Q: The target is a DUF4286 domain-containing protein from the Bacteroidota/Chlorobiota group.

Target sequence: MKIIYNVTVSIDHDVQAEWLTWMKVDHIPAVLATGCFLEAKLSKILAEESGGLAYSIQYLCQDADTLEMYQEKHAPELQNIHHAKYLGKYAAFRTILRVEEVFKK

Starting minibinder sequence: NKKPEKNPLKLNLDVPMPKSGTYVKFDVEVWFDENDEVDFLVVDPDDPDVEVEVTDEERAAIKKALNRFPSVFRQMIYGV

Computed backbone of the complex, before any changes:
């Protein structure tokens, strides 16, 4: 069963544009290059926040075993890169979703 | 902190620790208290029924990180 690995990031206003470009050009492609994910969807969360701008990155994974391998083998290095670059300028949280069904219009 | 009767939001949160200059991961349960403010408790990553004590420094850092997302949490808890 496919899994969505969702990362929600609050990024400071003064670095948001630079961060968004880096995410699109460098970081999300590096995550995909691990081969663990089928696709990634980057979305701005439309919510009024006083402390920063919120984004969702949804990585689609083929199964739970593949996500576990990503978490063990790749996630620490990739998270450390983001951490080092944006230290003190963001907070993030993760949610794990199981795809029950996809509906199309 | 008193957890409400309805299911709180469960998260794996990356928290910047200002004094050490590191990020620390916490598993938290998040809700809005009676004053409509974000409240939480920290749980054991291996057993989410077990509350974990945190230092005053950790509590302040977690609260600061959670306060970056109140509208996001409101959508997740109360949205359709």
């Amino acid at each position: 069963m496919k899994i969505i690995y969702n990362v929600t990031v609050s990024i400071d206003h003064d670095v948001q544009a630079e961060w968004l470009t880096w995410m699109k050009v460098d970081h999300i492609p590096a995550v995909l290059a691990t081969g663990c994910f089928l696709e990634a969807k980057l979305s701005k969360i439309l919510a009024e926040e006083s402390g920063g701008l919120a984004y969702s990155i949804q990585y689609l994974c083929q199964d739970a075993d593949t996500l576990e391998m990503y978490q063990e083998k790749h996630a620490p290095e990739l998270q450390n890169i983001h951490h080092a670059k944006y230290l003190g300028k963001y907070a993030a949280f993760r949610t794990i979703l199981r795809v029950e069904e996809v509906f199309k219009k | 902190n008193k957890k409400p009767e309805k299911n709180p939001l469960k998260l794996n949160l990356d928290v910047p620790m200002p004094k050490s200059g590191t990020y620390v991961k916490f598993d938290v349960e998040v809700w809005f208290d009676e004053n409509d403010e974000v409240d939480f408790l920290v749980v054991d990553p291996d057993d989410p029924d077990v509350e974990v004590e945190v230092t005053d420094e950790e509590r302040a850092a977690i609260k600061k990180a959670l306060n970056r997302f109140p509208s996001v949490f409101r959508q997740m808890i109360y949205g359709v």

A: All structures and binding changes discussed here are computed predictions, not measurements.

Q: The first trial combines Leu11Asn and Gln75Trp. Leu11, on the binder's first strand, rests against target Phe93, while Gln75, on its helix, hydrogen-bonds to the backbone of target Leu46. What happens?

A: Predicted binding is greatly reduced. Asn11 only grazes target Phe93 and Arg94, and Trp75 finds no lasting partner. Losing either the hydrophobic contact or the hydrogen bond could be responsible. The starting design remains the parent sequence.

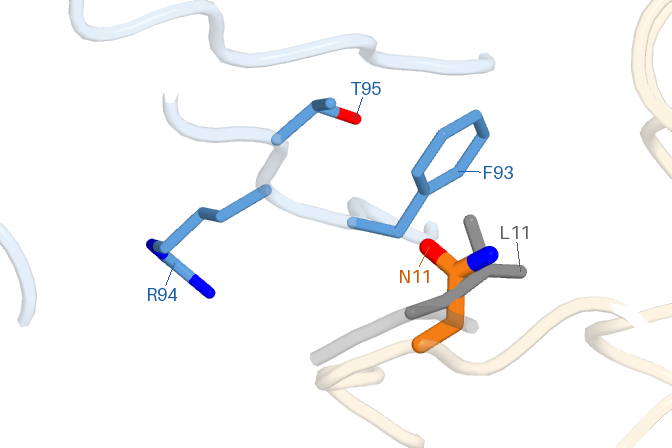
Leu11Asn is shown with target Phe93, Arg94 and Thr95, with the old side chain gray, the new one orange and target residues blue. Each close-up shows one of several predicted models, with close polar atoms joined by dashes; only those that persist from model to model count as bonds in the text.

Q: What about Pro16Leu? This first-strand proline only brushes target Tyr90.

A: The variant is predicted to bind more tightly and becomes the parent sequence. Leu16 makes just faint contact with target Leu87 and Gly88, so the contacts offer little explanation. Removing proline may ease a constraint on the strand.

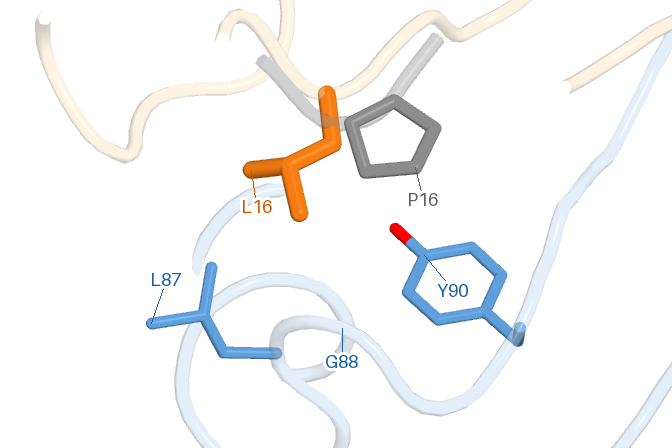
Pro16Leu is shown with target Leu87, Gly88 and Tyr90.

Q: Next come Leu13Ile and Arg68Leu. Leu13, on the first strand, hardly reaches target Ala92 and Phe93. Helix residue Arg68 hydrogen-bonds to target Ser10, lies against Ser10, Tyr90 and Ala91, and forms a salt bridge with Asp12.

A: Predicted affinity is lower, so neither is kept. Ile13 meets target Phe93, but Leu68 touches only target Gly51. Losing arginine's polar network is a plausible cause, though the two replacements are not separated here.

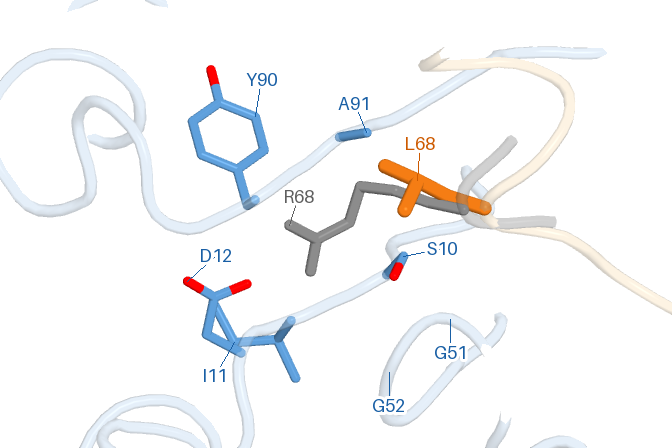
Arg68Leu is shown with target Ser10, Asp12, Gly51, Tyr90 and Ala91.

Q: How does Arg68Lys fare alone, with a different positive side chain facing target Ser10 and Asp12?

A: It is predicted to bind more weakly, and Arg68 stays. Lysine retains the salt bridge to target Asp12 and contact with Ala91, but loses Ser10 and Tyr90. Charge alone seems insufficient: arginine's broad guanidinium group can serve several partners at once.

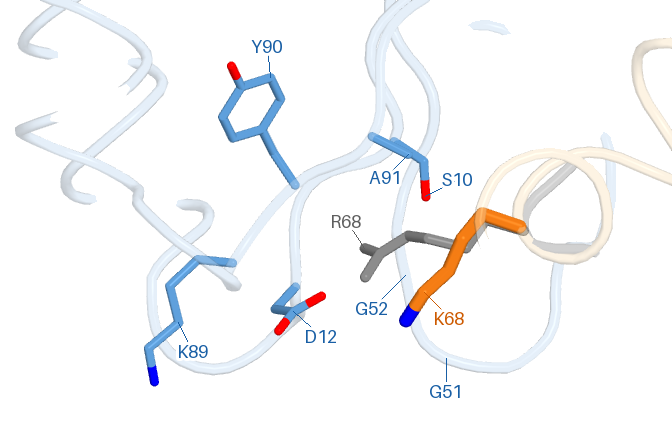
Arg68Lys appears beside target Ser10, Asp12, Tyr90 and Ala91.

Q: And Leu16Gln with Tyr23Glu? Leu16 skims target Leu87 and Gly88. Tyr23, on the binder's second strand, sits against target His83, Leu87 and Tyr90 and hydrogen-bonds to the Gly88 backbone.

A: The modelled interface deteriorates, and the pair is dropped. Gln16 contacts target His83 and Leu87 and bonds to the Gly88 and Tyr90 backbones, while Glu23 touches His83 and bonds to Tyr90. Binder Asn12 loses a hydrogen bond to target Arg94. The new bonds may not repay the cost of taking these polar groups out of water.

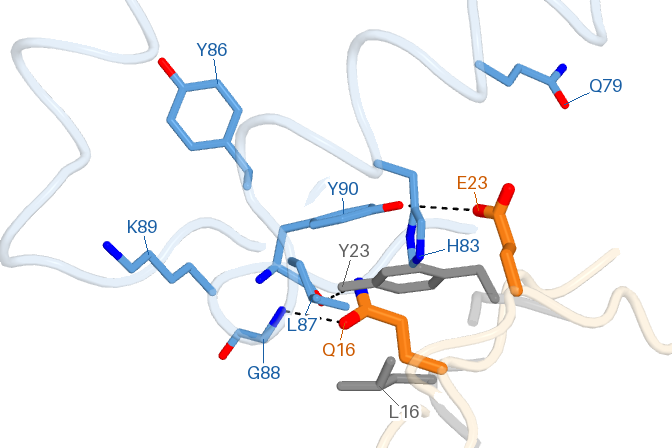
Tyr23Glu and Leu16Gln are shown with target His83, Leu87, Gly88 and Tyr90.

Q: Binder Lys10, on the first strand, makes only glancing contact with target Thr95. What does Lys10Tyr do?

A: Predicted binding is improved, and Tyr10 joins Leu16 in the parent sequence. Its contact with target Thr95 is just as marginal, so the contacts do not explain the gain. Tyrosine's general preference for strands might contribute.

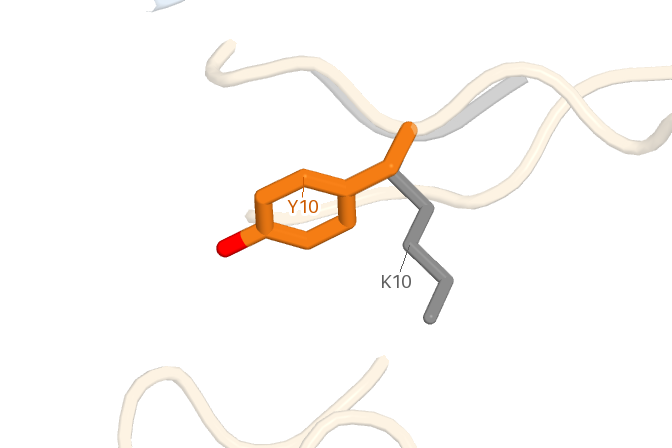
Lys10Tyr is shown with no target residue near enough to draw.

Q: On the second strand, Lys25 hydrogen-bonds to target Gln79 and lies near the like charge of Arg94. What follows from Lys25Gln?

A: Predicted binding is essentially unchanged, so Lys25 stays. Glutamine preserves the bond to target Gln79 and removes the pairing of positive charges, suggesting that this repulsion costs little.

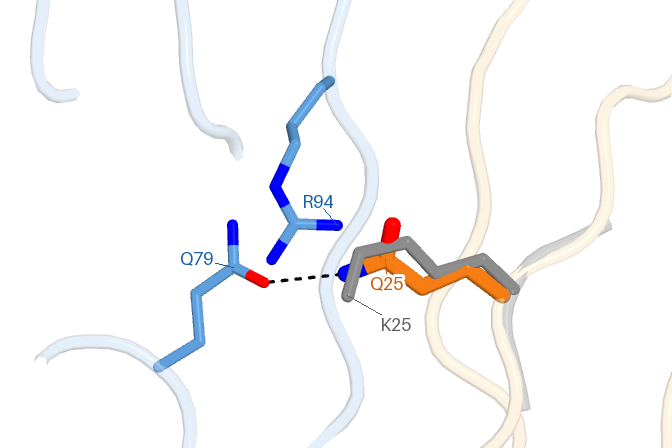
Lys25Gln appears with target Gln79 and Arg94.

Q: What of Tyr23Arg, replacing the ring that lies against target His83, Leu87 and Tyr90?

A: Predicted affinity is about the same, and the parent sequence keeps Tyr23. Arg23 hydrogen-bonds to target Gln79 and Asn80 and leans on Gln79 and His83. The backbone of binder Gly21 also bonds to His83, while binder Asn12 loses a bond to target Arg94. One set of contacts apparently substitutes for another.

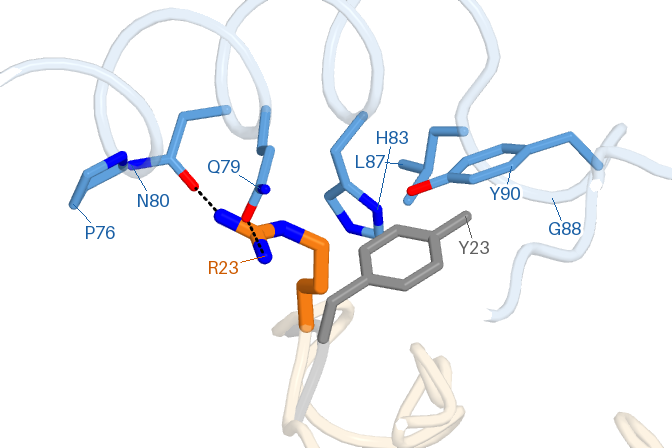
Tyr23Arg is shown with target Gln79, Asn80, His83, Leu87 and Tyr90.

Q: The next trial pairs Tyr10Trp with Leu13Tyr. Tyr10 scarcely reaches target Thr95, and Leu13 grazes target Ala92 and Phe93.

A: The modelled interface deteriorates sharply, and both are discarded. Trp10 has no stable contact, and Tyr13 presses against target Phe93. Meanwhile, binder Arg68 loses target Ala91, and binder Gln75 loses its bond to target Leu46. Added bulk on the strand may disturb the helix's seating, but neither replacement can be singled out.

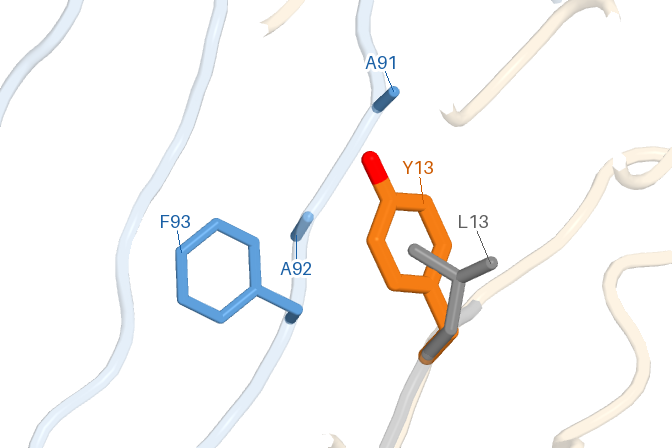
Leu13Tyr is shown with target Ala91, Ala92 and Phe93.

Q: What about Asp14Phe with Arg68Lys? Asp14, on the first strand, pairs backbone to backbone with target Ala92 and forms a salt bridge with Arg94. Arg68 holds target Ser10 and Asp12.

A: This variant is predicted to bind far more weakly and is set aside. Phe14 keeps the backbone bond and touches target Gln79, His83, Ala92 and Arg94, while Lys68 retains only target Ala91. Both salt bridges are gone, and the extra packing apparently cannot compensate.

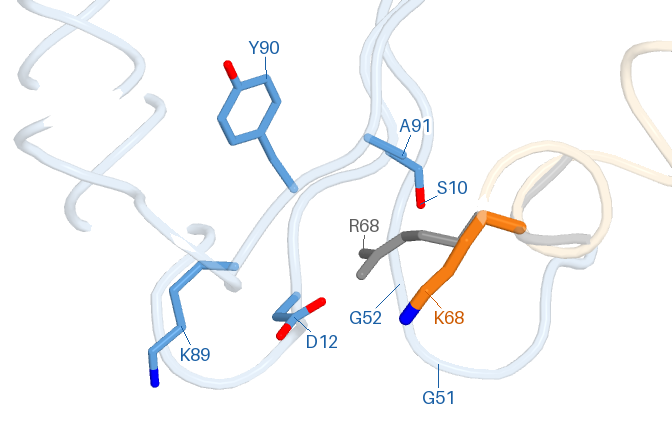
Arg68Lys is shown near target Ser10, Asp12, Tyr90 and Ala91.

Q: How do Leu11Gln and Val72Ile fare together? Both old residues touch target Phe93. Val72, on the helix, also meets target Ile45 and bonds through its backbone to Glu49.

A: Predicted binding is reduced, leaving the parent sequence as it is. Gln11 lies against target Arg94 and takes over the backbone pairing that binder Asn12 had with it. Ile72 contacts target Ile45 and Glu49. Both positions leave Phe93, which may explain the decline even though binder Tyr10 now reaches that ring.

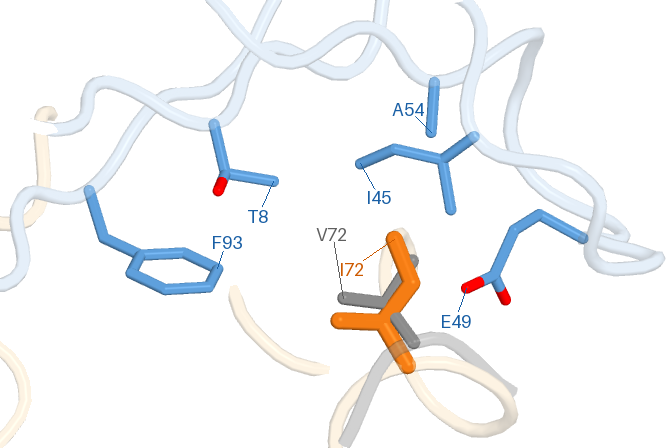
Val72Ile is shown with target Ile45, Glu49 and Phe93.

Q: And Leu11Phe alone, exchanging the leucine beside target Phe93 for an aromatic ring?

A: Predicted affinity is much lower, so Leu11 stays. Phe11 contacts target Phe93 and Thr95, but on the binder's helix, Ser71 stops packing against target Glu49 and Gln75 loses its bond to target Leu46. This position seems to need a particular shape as well as hydrophobicity.

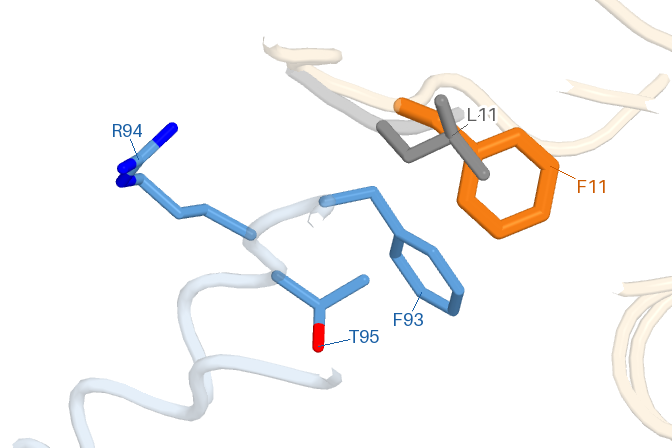
Leu11Phe appears with target Phe93, Arg94 and Thr95.

Q: Helix residue Phe69 lies across target Thr8, Val9, Ser10, Ala91 and Phe93. What happens with Phe69Val?

A: Predicted binding is greatly reduced, and the replacement is dropped. Val69 touches only target Glu49 and Phe93. Binder Leu11 and Val72 both lose Phe93, although binder Leu66 gains it. Valine is probably too small to span the target's strands and support the surrounding hydrophobic cluster.

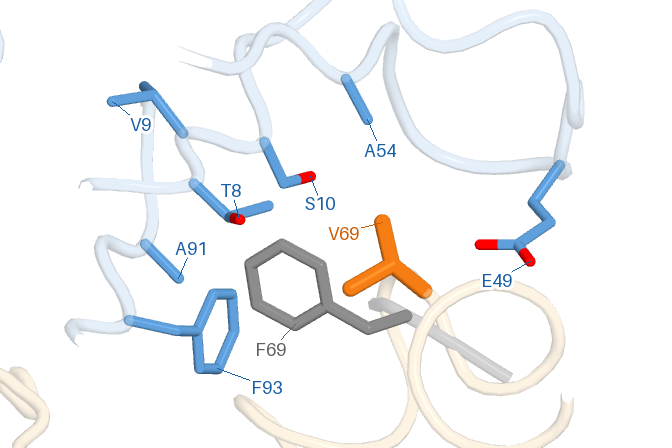
Phe69Val is shown with target Thr8, Val9, Ser10, Glu49, Ala91 and Phe93.

Q: What does Leu13Met do, where leucine lightly brushes target Ala92 and Phe93?

A: The variant is predicted to bind more weakly, so Leu13 remains. Met13 settles against target Phe93 with no contacts lost elsewhere, which leaves the decline unexplained. As with isoleucine and tyrosine here, closer contact with Phe93 does not come with a better prediction.

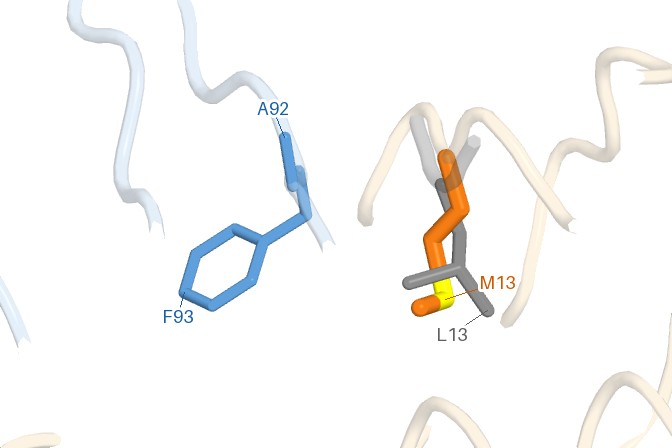
Leu13Met is shown beside target Ala92 and Phe93.

Q: Arg68Ser puts a small polar residue where arginine reaches target Ser10, Asp12, Tyr90 and Ala91. What is the result?

A: Predicted affinity is lower, and arginine is retained. Ser68 hardly contacts target Ser10, Glu49 and Ala91. It is probably too short to reproduce the hydrogen bonds, and it has no charge for the salt bridge.

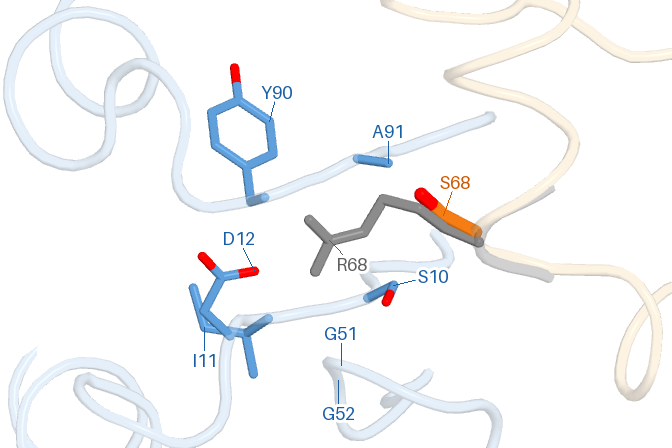
Arg68Ser appears with target Ser10, Asp12, Tyr90 and Ala91.

Q: What about Val72Ile by itself? Valine sits against target Ile45 and Phe93, with its backbone bonded to Glu49.

A: The modelled interface deteriorates, so Val72 stays. Isoleucine keeps both hydrophobic contacts but loses the backbone bond. Binder Ser71 also loses its packing against target Glu49, and binder Gln75 its bond to target Leu46. The extra carbon may nudge the helix away from this target loop.

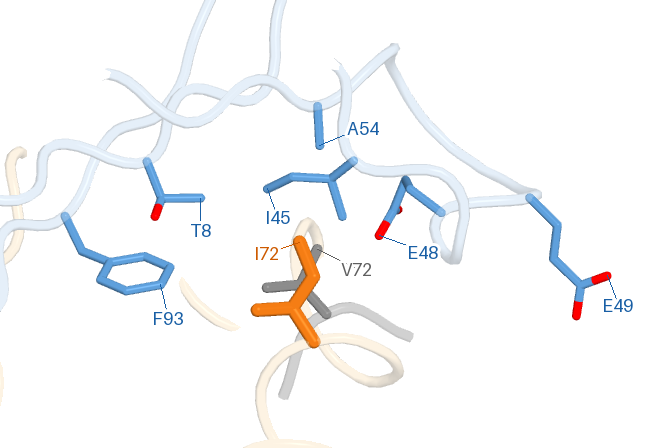
Val72Ile appears with target Ile45, Glu48, Glu49 and Phe93.

Q: And Phe69Ser, replacing the ring that spans target Thr8, Val9, Ser10, Ala91 and Phe93?

A: It is predicted to bind much more weakly and is not kept. Ser69 hydrogen-bonds to target Ser10, but the ring's packing disappears, and binder Leu11, Arg68 and Ser71 lose packing too. As with valine, a small side chain seems unable to hold this region together.

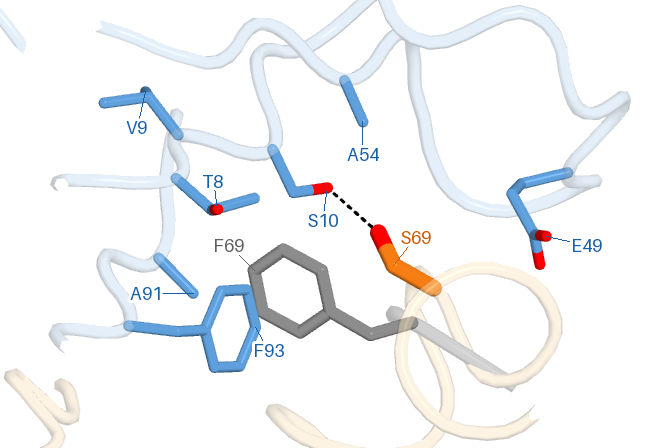
Phe69Ser is shown with target Thr8, Val9, Ser10, Ala91 and Phe93.

Q: What happens with Asn7Gly, in a binder loop, and Val15Ala, on the first strand? Neither old residue has a persistent target contact.

A: Predicted binding is improved, and both enter the parent sequence. Neither new residue engages the target steadily, so the contacts give no explanation. An effect on the binder's own conformation is possible, and the credit cannot be assigned to either replacement alone.

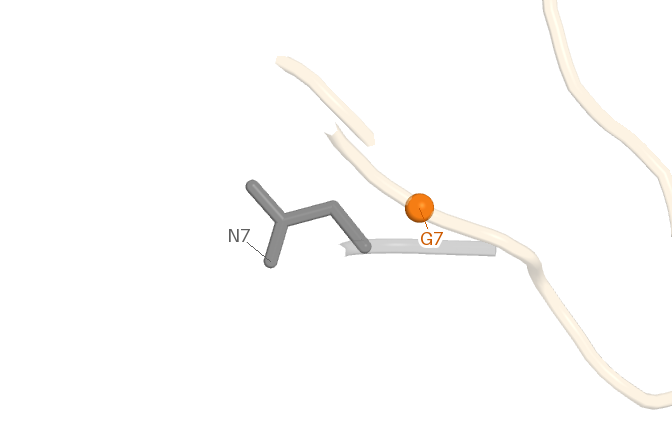
Asn7Gly is shown with no target residue close enough to draw.

Q: Which design is best overall?

A: It carries Asn7Gly, Lys10Tyr, Val15Ala and Pro16Leu. It is predicted to bind far more tightly than the starting design, with a confidently modelled interface in which Leu16 now rests against target Leu87.

Final sequence: NKKPEKGPLYLNLDALMPKSGTYVKFDVEVWFDENDEVDFLVVDPDDPDVEVEVTDEERAAIKKALNRFPSVFRQMIYGV

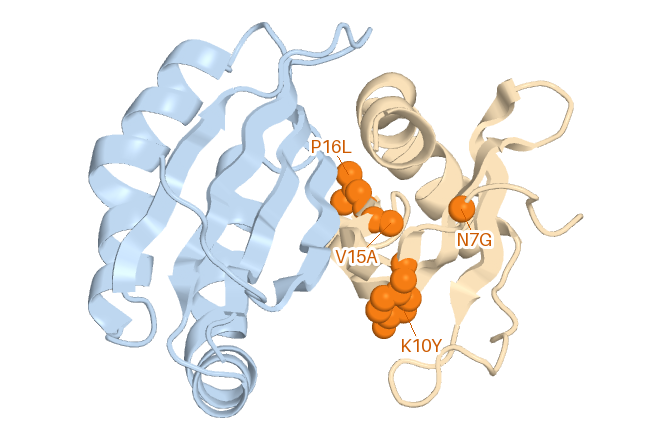
The final complex shows the target in pale blue and the binder in pale orange, with side chains that differ from the start as orange spheres.

Q: What does this target want from a binder?

A: The predictions favor a closely fitted hydrophobic cluster around target Phe93, formed by binder Leu11, Phe69, Val72, Phe73 and Met76. Size appears to matter, with a large ring preferred at position 69, leucine at 11 and valine at 72.

Around that cluster, they favor arginine at binder position 68 to engage both Ser10 and Asp12 of the target. Binder Asn12 and Asp14 pair with the target backbone at Arg94 and Ala92, with Asp14 adding a salt bridge to Arg94. Binder Ser71 and Gln75 hydrogen-bond to the target loop from Leu46 to Glu49. The binder's second strand is more tolerant, accepting tyrosine or arginine at 23 and lysine or glutamine at 25.

The predictions argue against shrinking Phe69, enlarging Leu11 or Val72, or replacing Arg68 or Leu13. Polar residues at 11, phenylalanine at 14, and glutamine at 16 with glutamate at 23 also fare poorly, though only in paired replacements. The predicted gains all come from positions that begin with little or no target contact, with the central residues left intact.